# Mutating a minibinder against a PadR family regulator

The target is a PadR family transcriptional regulator from Acaryochloris.

Target sequence: MSELNLRLTPNQEVILAALRLHRRYGLEILAAIENSGGKQIGFNSLYPNLKKLEHKGLVQSEWGDEPPEEHSGARRKYYRITDVGIRALDLKQELLAGVSAWIPETEGA

Starting binder: SRYRPLDLSPEEIALVRSMVEQYDATPDLRPFDDEQFLRVVDIVLAFAKANGISVDFDSSDDSQFIDVLRQALAAQ

This is the structural model for those sequences.
Amino acid sequence: MSELNLRLTPNQEVILAALRLHRRYGLEILAAIENSGGKQIGFNSLYPNLKKLEHKGLVQSEWGDEPPEEHSGARRKYYRITDVGIRALDLKQELLAGVSAWIPETEGA
Amino acid sequence: SRYRPLDLSPEEIALVRSMVEQYDATPDLRPFDDEQFLRVVDIVLAFAKANGISVDFDSSDDSQFIDVLRQALAAQ
């Protein structure tokens, strides 16, 4: 707990969100963000941030054993979110929801 | 180039050159596969570290990344 760094940059947040329900390779992550109307990110942000997220334990990666049927001759590196990564997203959502819902005490009852 | 060169293999030099050429022709790097991207990222990180270059990995475009690659080629 005390050593867990759950702070996320905006780009790290959308990358984790793209992995919340799906194991994806890098270009799929980019496509998910673009097709959802998110801020466009380049590979200059994607891959370095994937390395940082993996170092923090928020994602895991694995090389695929078989080429994708869609005509890539190379193996794909797939990423998946970890339980810690899911917690990081949930904490951000909880913070925002809490700030949005906060009101001062109205009256003693 | 004023930058300290990396000890790049001929294959790495060819990869970096092809990526710069692809970007210059069309700012679209999607033809490259994951092994190529990850290798190039390692090259950028190593070059930036060796030369004290600060790279903004939260930028929305690849131009800074490609500029670092151009400098790495020029230092060869």
């Amino acid at each position: 707990m005390s050593e867990l760094n759950l702070r996320l940059t905006p780009n790290q947040e959308v990358i984790l969100a793209a992995l919340r329900l799906h194991r994806r390779y890098g270009l799929e992550i980019l496509a998910a963000i673009e097709n959802s109307g998110g801020k466009q990110i380049g590979f200059n942000s994607l891959y370095p941030n994937l390395k940082k997220l993996e170092h923090k334990g928020l994602v895991q990666s694995e090389w695929g054993d078989e080429p994708p049927e869609e005509h890539s001759g190379a193996r794909r590196k797939y990423y998946r979110i970890t339980d810690v990564g899911i917690r990081a997203l949930d904490l951000k959502q909880e913070l925002l929801a809490g700030v949005s819902a906060w009101i001062p005490e109205t009256e003693g009852a | 180039s004023r930058y300290r060169p990396l000890d790049l293999s001929p294959e790495e030099i060819a990869l970096v050159r092809s990526m710069v050429e692809q970007y210059d022709a069309t700012p679209d790097l999607r033809p490259f596969d994951d092994e190529q991207f990850l290798r190039v990222v390692d090259i950028v990180l190593a070059f930036a570290k060796a030369n004290g270059i600060s790279v903004d990995f939260d930028s929305s475009d690849d131009s800074q990344f490609i500029d670092v690659l151009r400098q790495a080629l020029a230092a060869q």

Every structure and binding outcome here is a computer prediction, not a measurement.

## Round 1: p.Phe57His

The binder's loop residue Phe57 rests on target Pro48, and its backbone hydrogen-bonds to Ser45 and Asn49. How does p.Phe57His affect predicted binding?

It doesn't, really, so the starting design remains the current lead. Histidine keeps the Pro48 and Ser45 contacts and trades the Asn49 bond for one to Asn44's backbone.

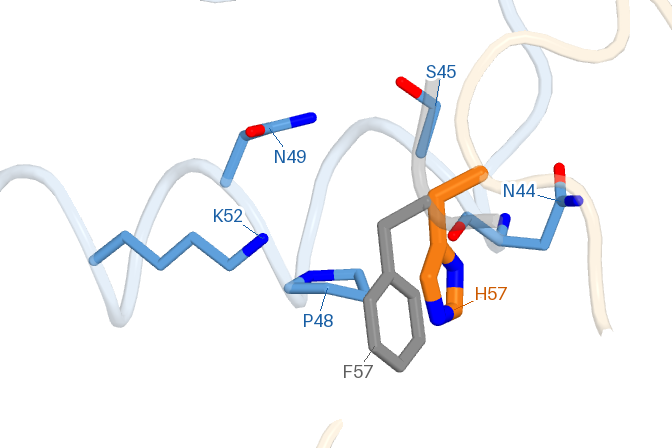
Binder p.Phe57His near target Asn44, Ser45, Pro48 and Asn49, with the old side chain gray, the new one orange and target residues blue. Each close-up shows one of several predicted models, with close polar atoms joined by dashes; the text counts only contacts that most of the models share.

## Round 2: p.Asp33Ser and p.Phe57Met

Binder Asp33, in a loop, touches target Ala74, while Phe57 covers Pro48. Do p.Asp33Ser and p.Phe57Met together improve binding?

No, the prediction is roughly neutral, and neither is kept. Ser33 finds no lasting partner, while Met57 reproduces phenylalanine's contacts. Position 57 probably tolerates variety because its backbone does much of the work.

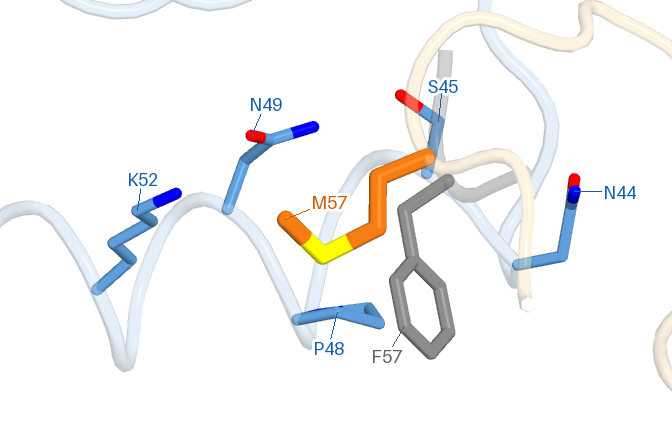
Binder p.Phe57Met near target Ser45, Pro48 and Asn49.

## Round 3: p.Leu38Asp

Leu38, in the binder's second helix, lies against target Tyr47, Trp63 and Lys77. What does p.Leu38Asp do to complex formation?

Complex formation is predicted to be strongly favored, making this the current lead. Asp38 still touches Trp63 and forms salt bridges with target Lys51 and Lys77. A carboxylate likely suits these positive neighbors better than leucine, which cannot balance their charge.

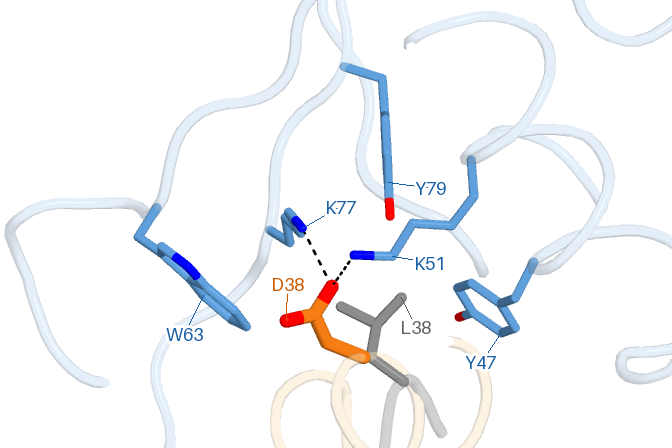
Binder p.Leu38Asp among target Tyr47, Lys51, Trp63 and Lys77.

## Round 4: p.Asp33Val

Binder Asp33 touches target Ala74. Can you tell whether p.Asp33Val affects binding?

It seems to: predicted binding improves, and the valine joins the current lead. It nestles against target His71, Ala74 and Arg76, so a branched nonpolar group may fit this loop more snugly. Binder Asp34 also gains a hydrogen bond to target Gly26's backbone.

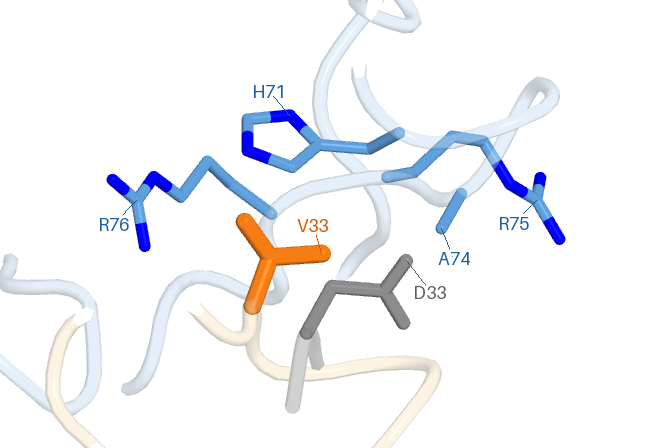
Binder p.Asp33Val beside target His71, Ala74 and Arg76.

## Round 5: p.Gln64His

Gln64, in the binder's third helix, has no persistent target contact. Is p.Gln64His at least as good as the current lead?

No, it is predicted to fall far short and is dropped. Histidine makes no lasting contact either, so the contacts leave this result unexplained.

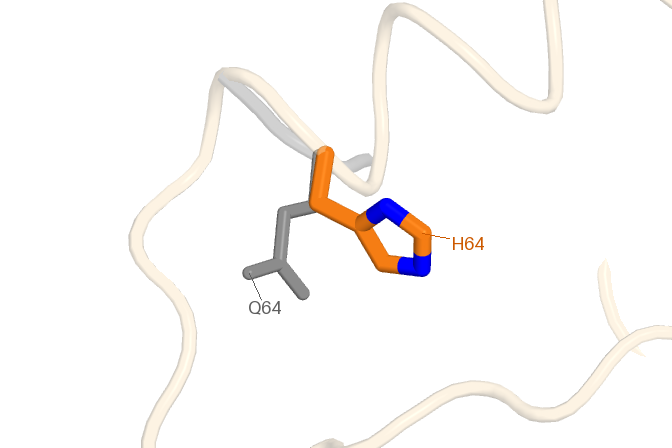
Binder p.Gln64His, with no target residue near enough to show.

## Round 6: p.Asp34Glu

Asp34, in the binder's second helix, hydrogen-bonds to target Tyr47 and the backbones of Gly26 and Lys77, and forms a salt bridge with Arg76. Is p.Asp34Glu likely to make the binder stickier?

No, it is predicted to be much less sticky. Glutamate keeps the Gly26 and Tyr47 bonds but loses the Lys77 bond and the salt bridge, and binder Glu35 lets go of target Arg75. The charge is unchanged, so the extra length is the likely problem. Asp34 stays.

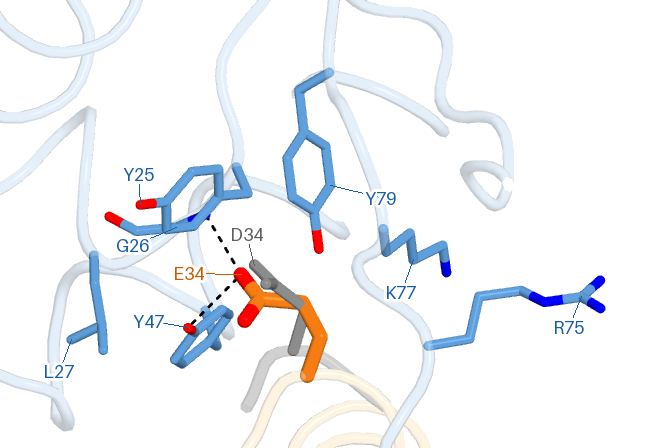
Binder p.Asp34Glu among target Gly26, Tyr47, Arg75 and Lys77.

## Round 7: p.Phe37Gly and p.Phe65Leu

Binder Phe37, in the second helix, leans on target Phe43 and Tyr47; Phe65, in the third, touches Asn44. How do p.Phe37Gly and p.Phe65Leu affect predicted binding?

Very negatively, and the pair is discarded. Gly37 only grazes the target's rings, while Leu65 touches Phe43 and Asn44 and bonds to Asn44 through its backbone. Lost aromatic packing and glycine's poor helix propensity are plausible causes, though neither mutation is tested alone.

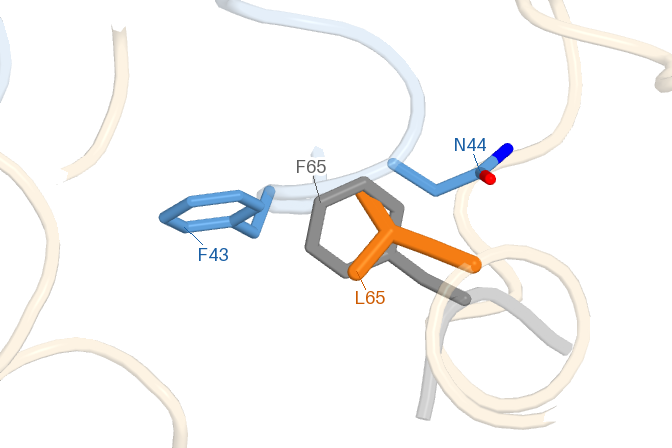
Binder p.Phe65Leu beside target Phe43 and Asn44.

## Round 8: p.Ser60Arg

The binder's loop residue Ser60 hydrogen-bonds to the backbone of target Gln40. Does p.Ser60Arg improve binding?

No, it makes predicted binding worse, so serine stays. Arginine gives up that bond and lies against target Lys39, where like charges may repel.

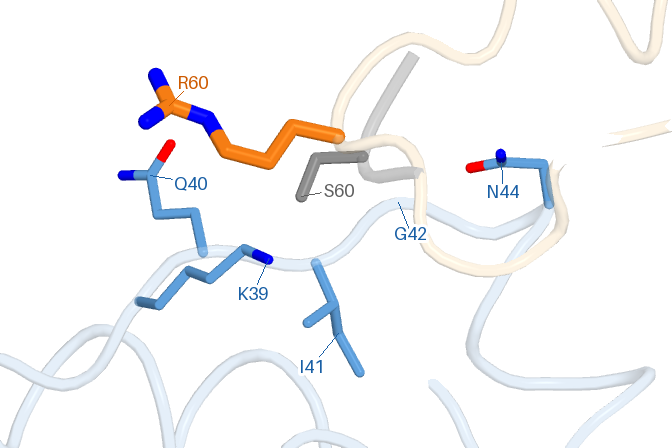
Binder p.Ser60Arg near target Lys39 and Gln40.

## Round 9: p.Phe37Tyr and p.Asp62Leu

Binder Phe37 contacts target Phe43 and Tyr47. Asp62, in the binder's third helix, hydrogen-bonds to the backbones of target Phe43 and Asn44. What do p.Phe37Tyr and p.Asp62Leu do to complex formation?

It is predicted to be strongly disfavored, and neither is kept. Tyr37 retains the aromatic contacts and adds target Leu27. Leu62 touches Phe43 and Asn44, but its side chain cannot hydrogen-bond. That loss may matter, although tyrosine could share the blame.

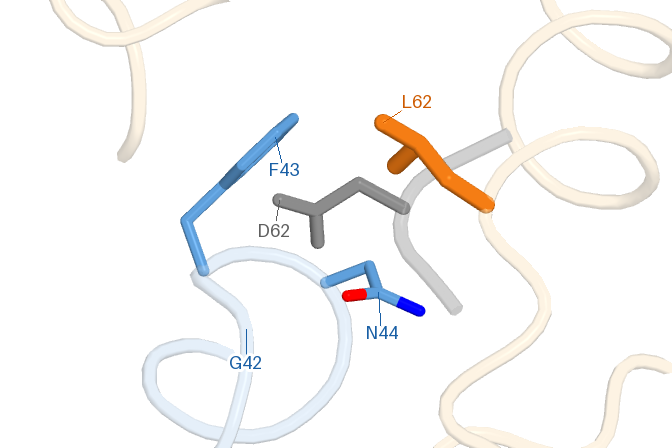
Binder p.Asp62Leu beside target Gly42, Phe43 and Asn44.

## Round 10: p.Asp62His

Binder Asp62 sits against target Gly42 and Phe43, bonding to the backbone at Phe43 and Asn44. Does p.Asp62His alone affect binding?

It seems to: predicted binding weakens sharply, and aspartate stays. Histidine bonds to Asn44 but loses the grip on the backbone. These target residues lie at the start of a helix, where exposed amide groups likely prefer a compact carboxylate.

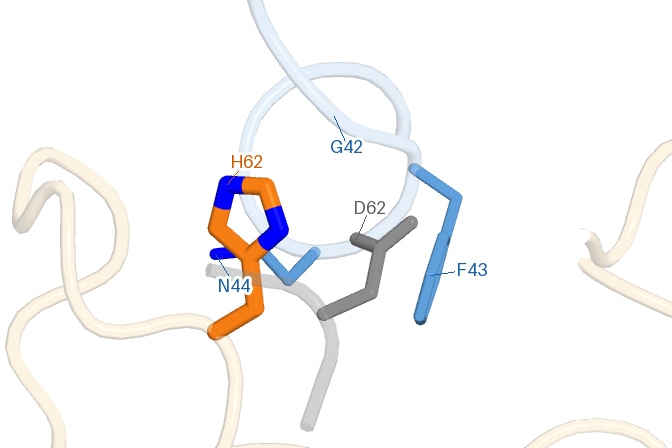
Binder p.Asp62His beside target Gly42, Phe43 and Asn44.

## Round 11: p.Ser60Ile

Binder Ser60 bonds to the backbone of target Gln40. Can p.Ser60Ile match the current lead?

No, it is predicted to fall well short and is set aside. Isoleucine loses that bond and meets target Asn44 and Ser45 instead, while binder Leu29 leaves target Phe43. A bulky nonpolar group in this polar spot may shift the whole binder.

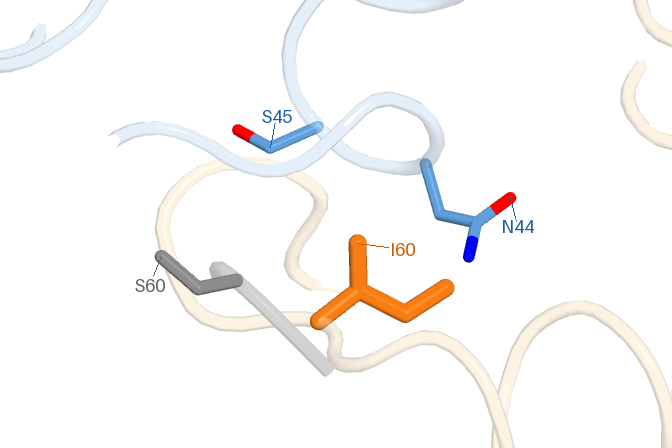
Binder p.Ser60Ile near target Asn44 and Ser45, with the old binder overlaid on the new pose.

## Round 12: p.Asp56Pro

The binder's loop residue Asp56 only brushes target Asn44. Will p.Asp56Pro make the binder stickier?

No, the prediction is less sticky, so it is dropped. Proline is just as peripheral, but binder Asp58 loses its backbone bond to target Asn11. The rigid ring may distort the loop.

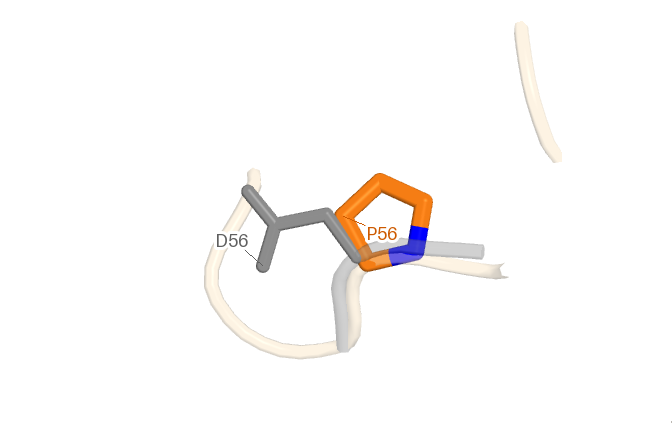
Binder p.Asp56Pro, with no target residue within drawing range.

## Round 13: p.Asp34Glu and p.Asp56Gln

Binder Asp34 links target Gly26, Tyr47, Arg76 and Lys77, while Asp56 skims Asn44. How is predicted binding affected by p.Asp34Glu with p.Asp56Gln?

Very negatively, and both are dropped. The modelled arrangement is too uncertain to read contacts from. Glu34 fares badly alone, so it could account for this; glutamine's share is unknown.

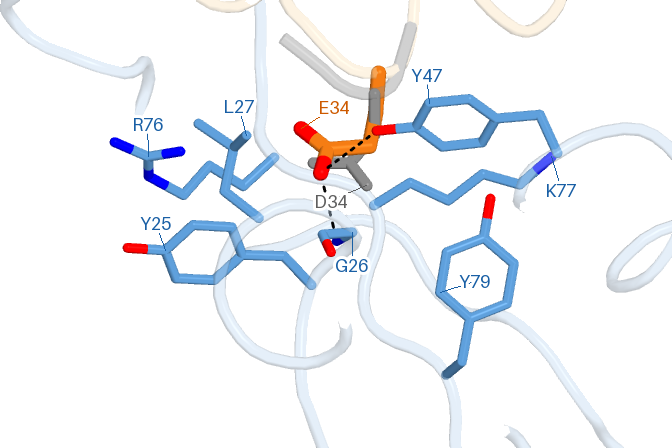
Binder p.Asp34Glu near target Gly26, Tyr47, Arg76 and Lys77.

## Round 14: p.Leu29Lys

The binder's loop residue Leu29 rests against target Phe43. Does p.Leu29Lys improve binding?

No, predicted binding is much worse, so leucine stays. Lysine hardly meets the ring, and binder Arg30 loses target Leu27. A charged, flexible chain is probably a poor cover for this greasy patch.

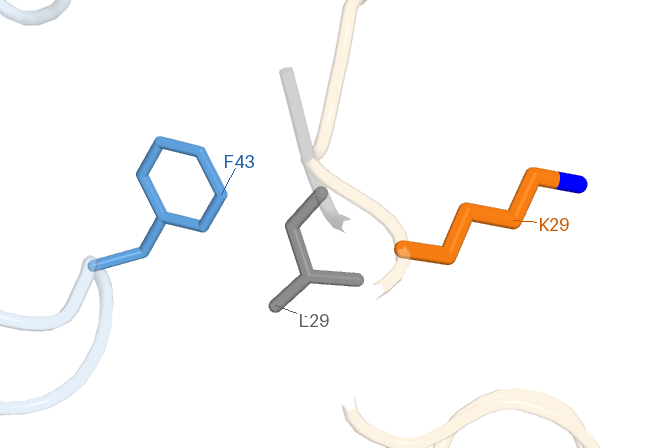
Binder p.Leu29Lys beside target Phe43.

## Round 15: p.Arg30Asn and p.Asp62Tyr

Binder Arg30 reaches from a loop to target Leu27 and Phe43, and Asp62 holds the Phe43 and Asn44 backbone. What happens to complex formation with p.Arg30Asn and p.Asp62Tyr?

It is predicted to be heavily disfavored, and the pair is rejected. No reliable placement emerges. The result fits the earlier Asp62 replacements, but the two mutations' effects cannot be separated.

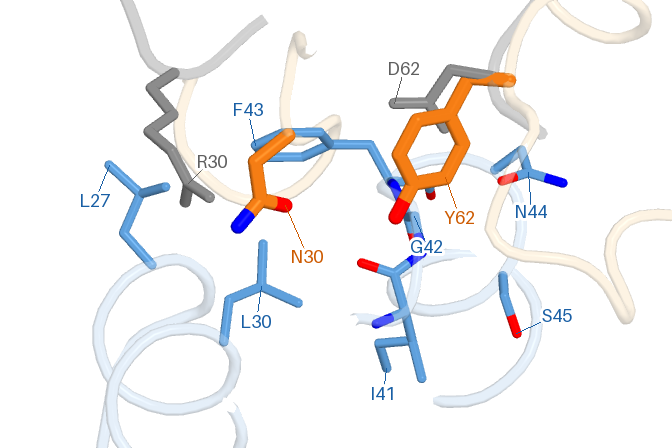
Binder p.Arg30Asn and p.Asp62Tyr overlaid on the earlier design's pose, near target Leu27, Phe43 and Asn44.

## Round 16: p.Ser60Asp

Binder Ser60 has its hydrogen bond to target Gln40. Does p.Ser60Asp change binding?

It doesn't appear to in the prediction, and the current lead stands. Aspartate bonds to target Asn11 and the Gly42 backbone and forms a salt bridge with Lys39. These may merely offset the lost bond and the cost of shedding water. Alongside arginine and isoleucine, this suggests the position prefers something small and polar.

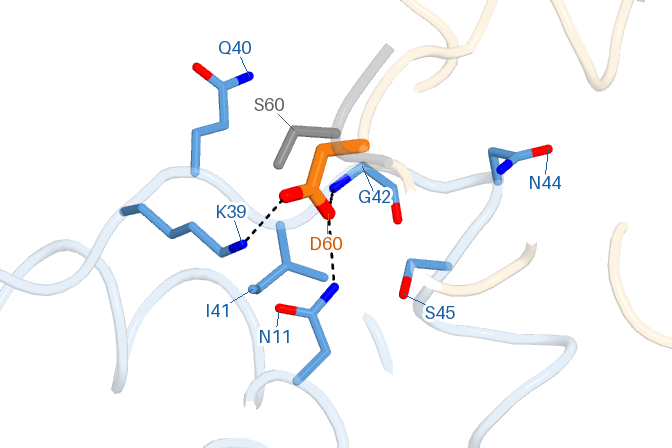
Binder p.Ser60Asp among target Asn11, Lys39, Gln40 and Gly42.

## Round 17: p.Leu29Ser

Binder Leu29 covers target Phe43. Does p.Leu29Ser clear the bar set by the current lead?

No, it is predicted to miss by a wide margin and is discarded. Serine holds no target contact, and binder Val33 slips off target His71 and Arg76. As with lysine, losing hydrophobic packing probably unsettles the loop.

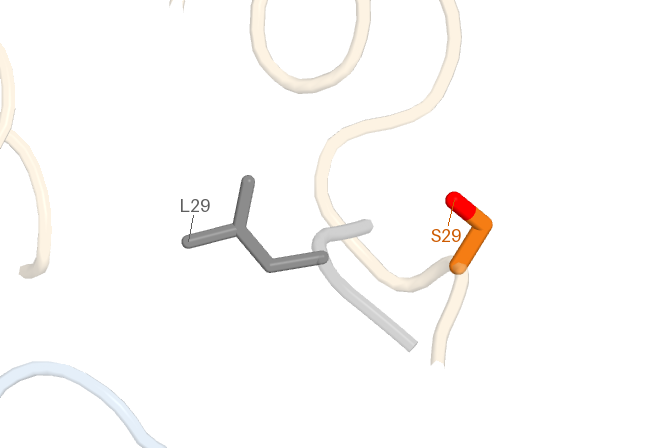
Binder p.Leu29Ser, with the old binder overlaid on the new pose and no target residue close enough to show.

## Round 18: p.Gln64Ile and p.Phe65Leu

Binder Gln64 has no lasting partner, and Phe65 touches target Asn44. Are p.Gln64Ile and p.Phe65Leu likely to make the binder stickier?

Yes, it is predicted to be stickier, and both join the current lead. Both side chains touch Asn44, and Leu65's backbone hydrogen-bonds to it. A closer fit around Asn44 may explain the gain, but neither mutation can take sole credit.

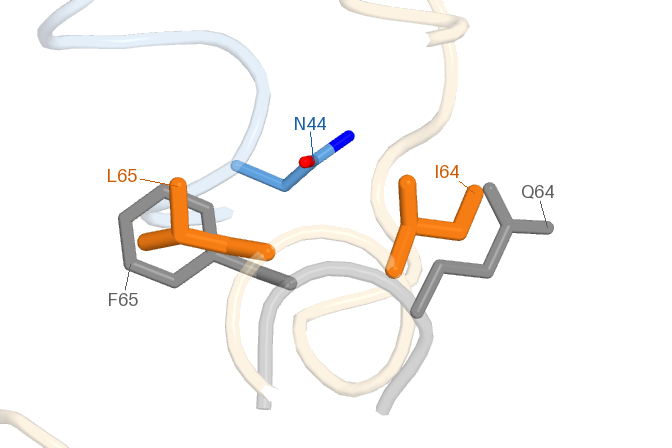
Binder p.Gln64Ile and p.Phe65Leu beside target Asn44.

## What this target wants

The best design carries p.Asp33Val, p.Leu38Asp, p.Gln64Ile and p.Phe65Leu. It is predicted to bind far better than the starting binder, with a confidently modelled interface.

Final binder: SRYRPLDLSPEEIALVRSMVEQYDATPDLRPFVDEQFDRVVDIVLAFAKANGISVDFDSSDDSILIDVLRQALAAQ

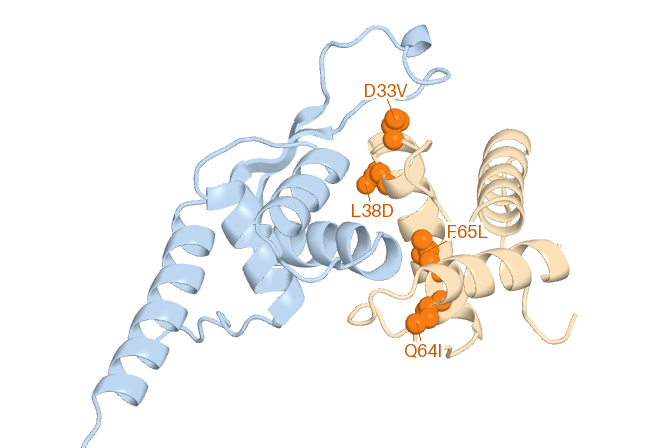
The final complex, with the target pale blue, the binder pale orange and the changed side chains as orange spheres.

The predictions favor acidic residues on the binder's second helix: Asp38 between target Lys51 and Lys77, and a short Asp34 bonding to Gly26, Tyr47 and Arg76. They also favor binder Asp62 against the backbone of target Phe43 and Asn44.

Nonpolar contacts complete the fit: binder Leu29 on target Phe43, Val33 against His71 and Ala74, and the Ile64 and Leu65 pair at Asn44. Binder Phe37, on target Phe43 and Tyr47, seems worth keeping, though it is never changed alone. Binder position 57 accepts histidine or methionine, and position 60 takes serine or aspartate.

The predictions argue against lengthening binder Asp34, replacing Asp62, or putting a polar residue at 29, a bulky one at 60, proline at 56 or histidine at 64.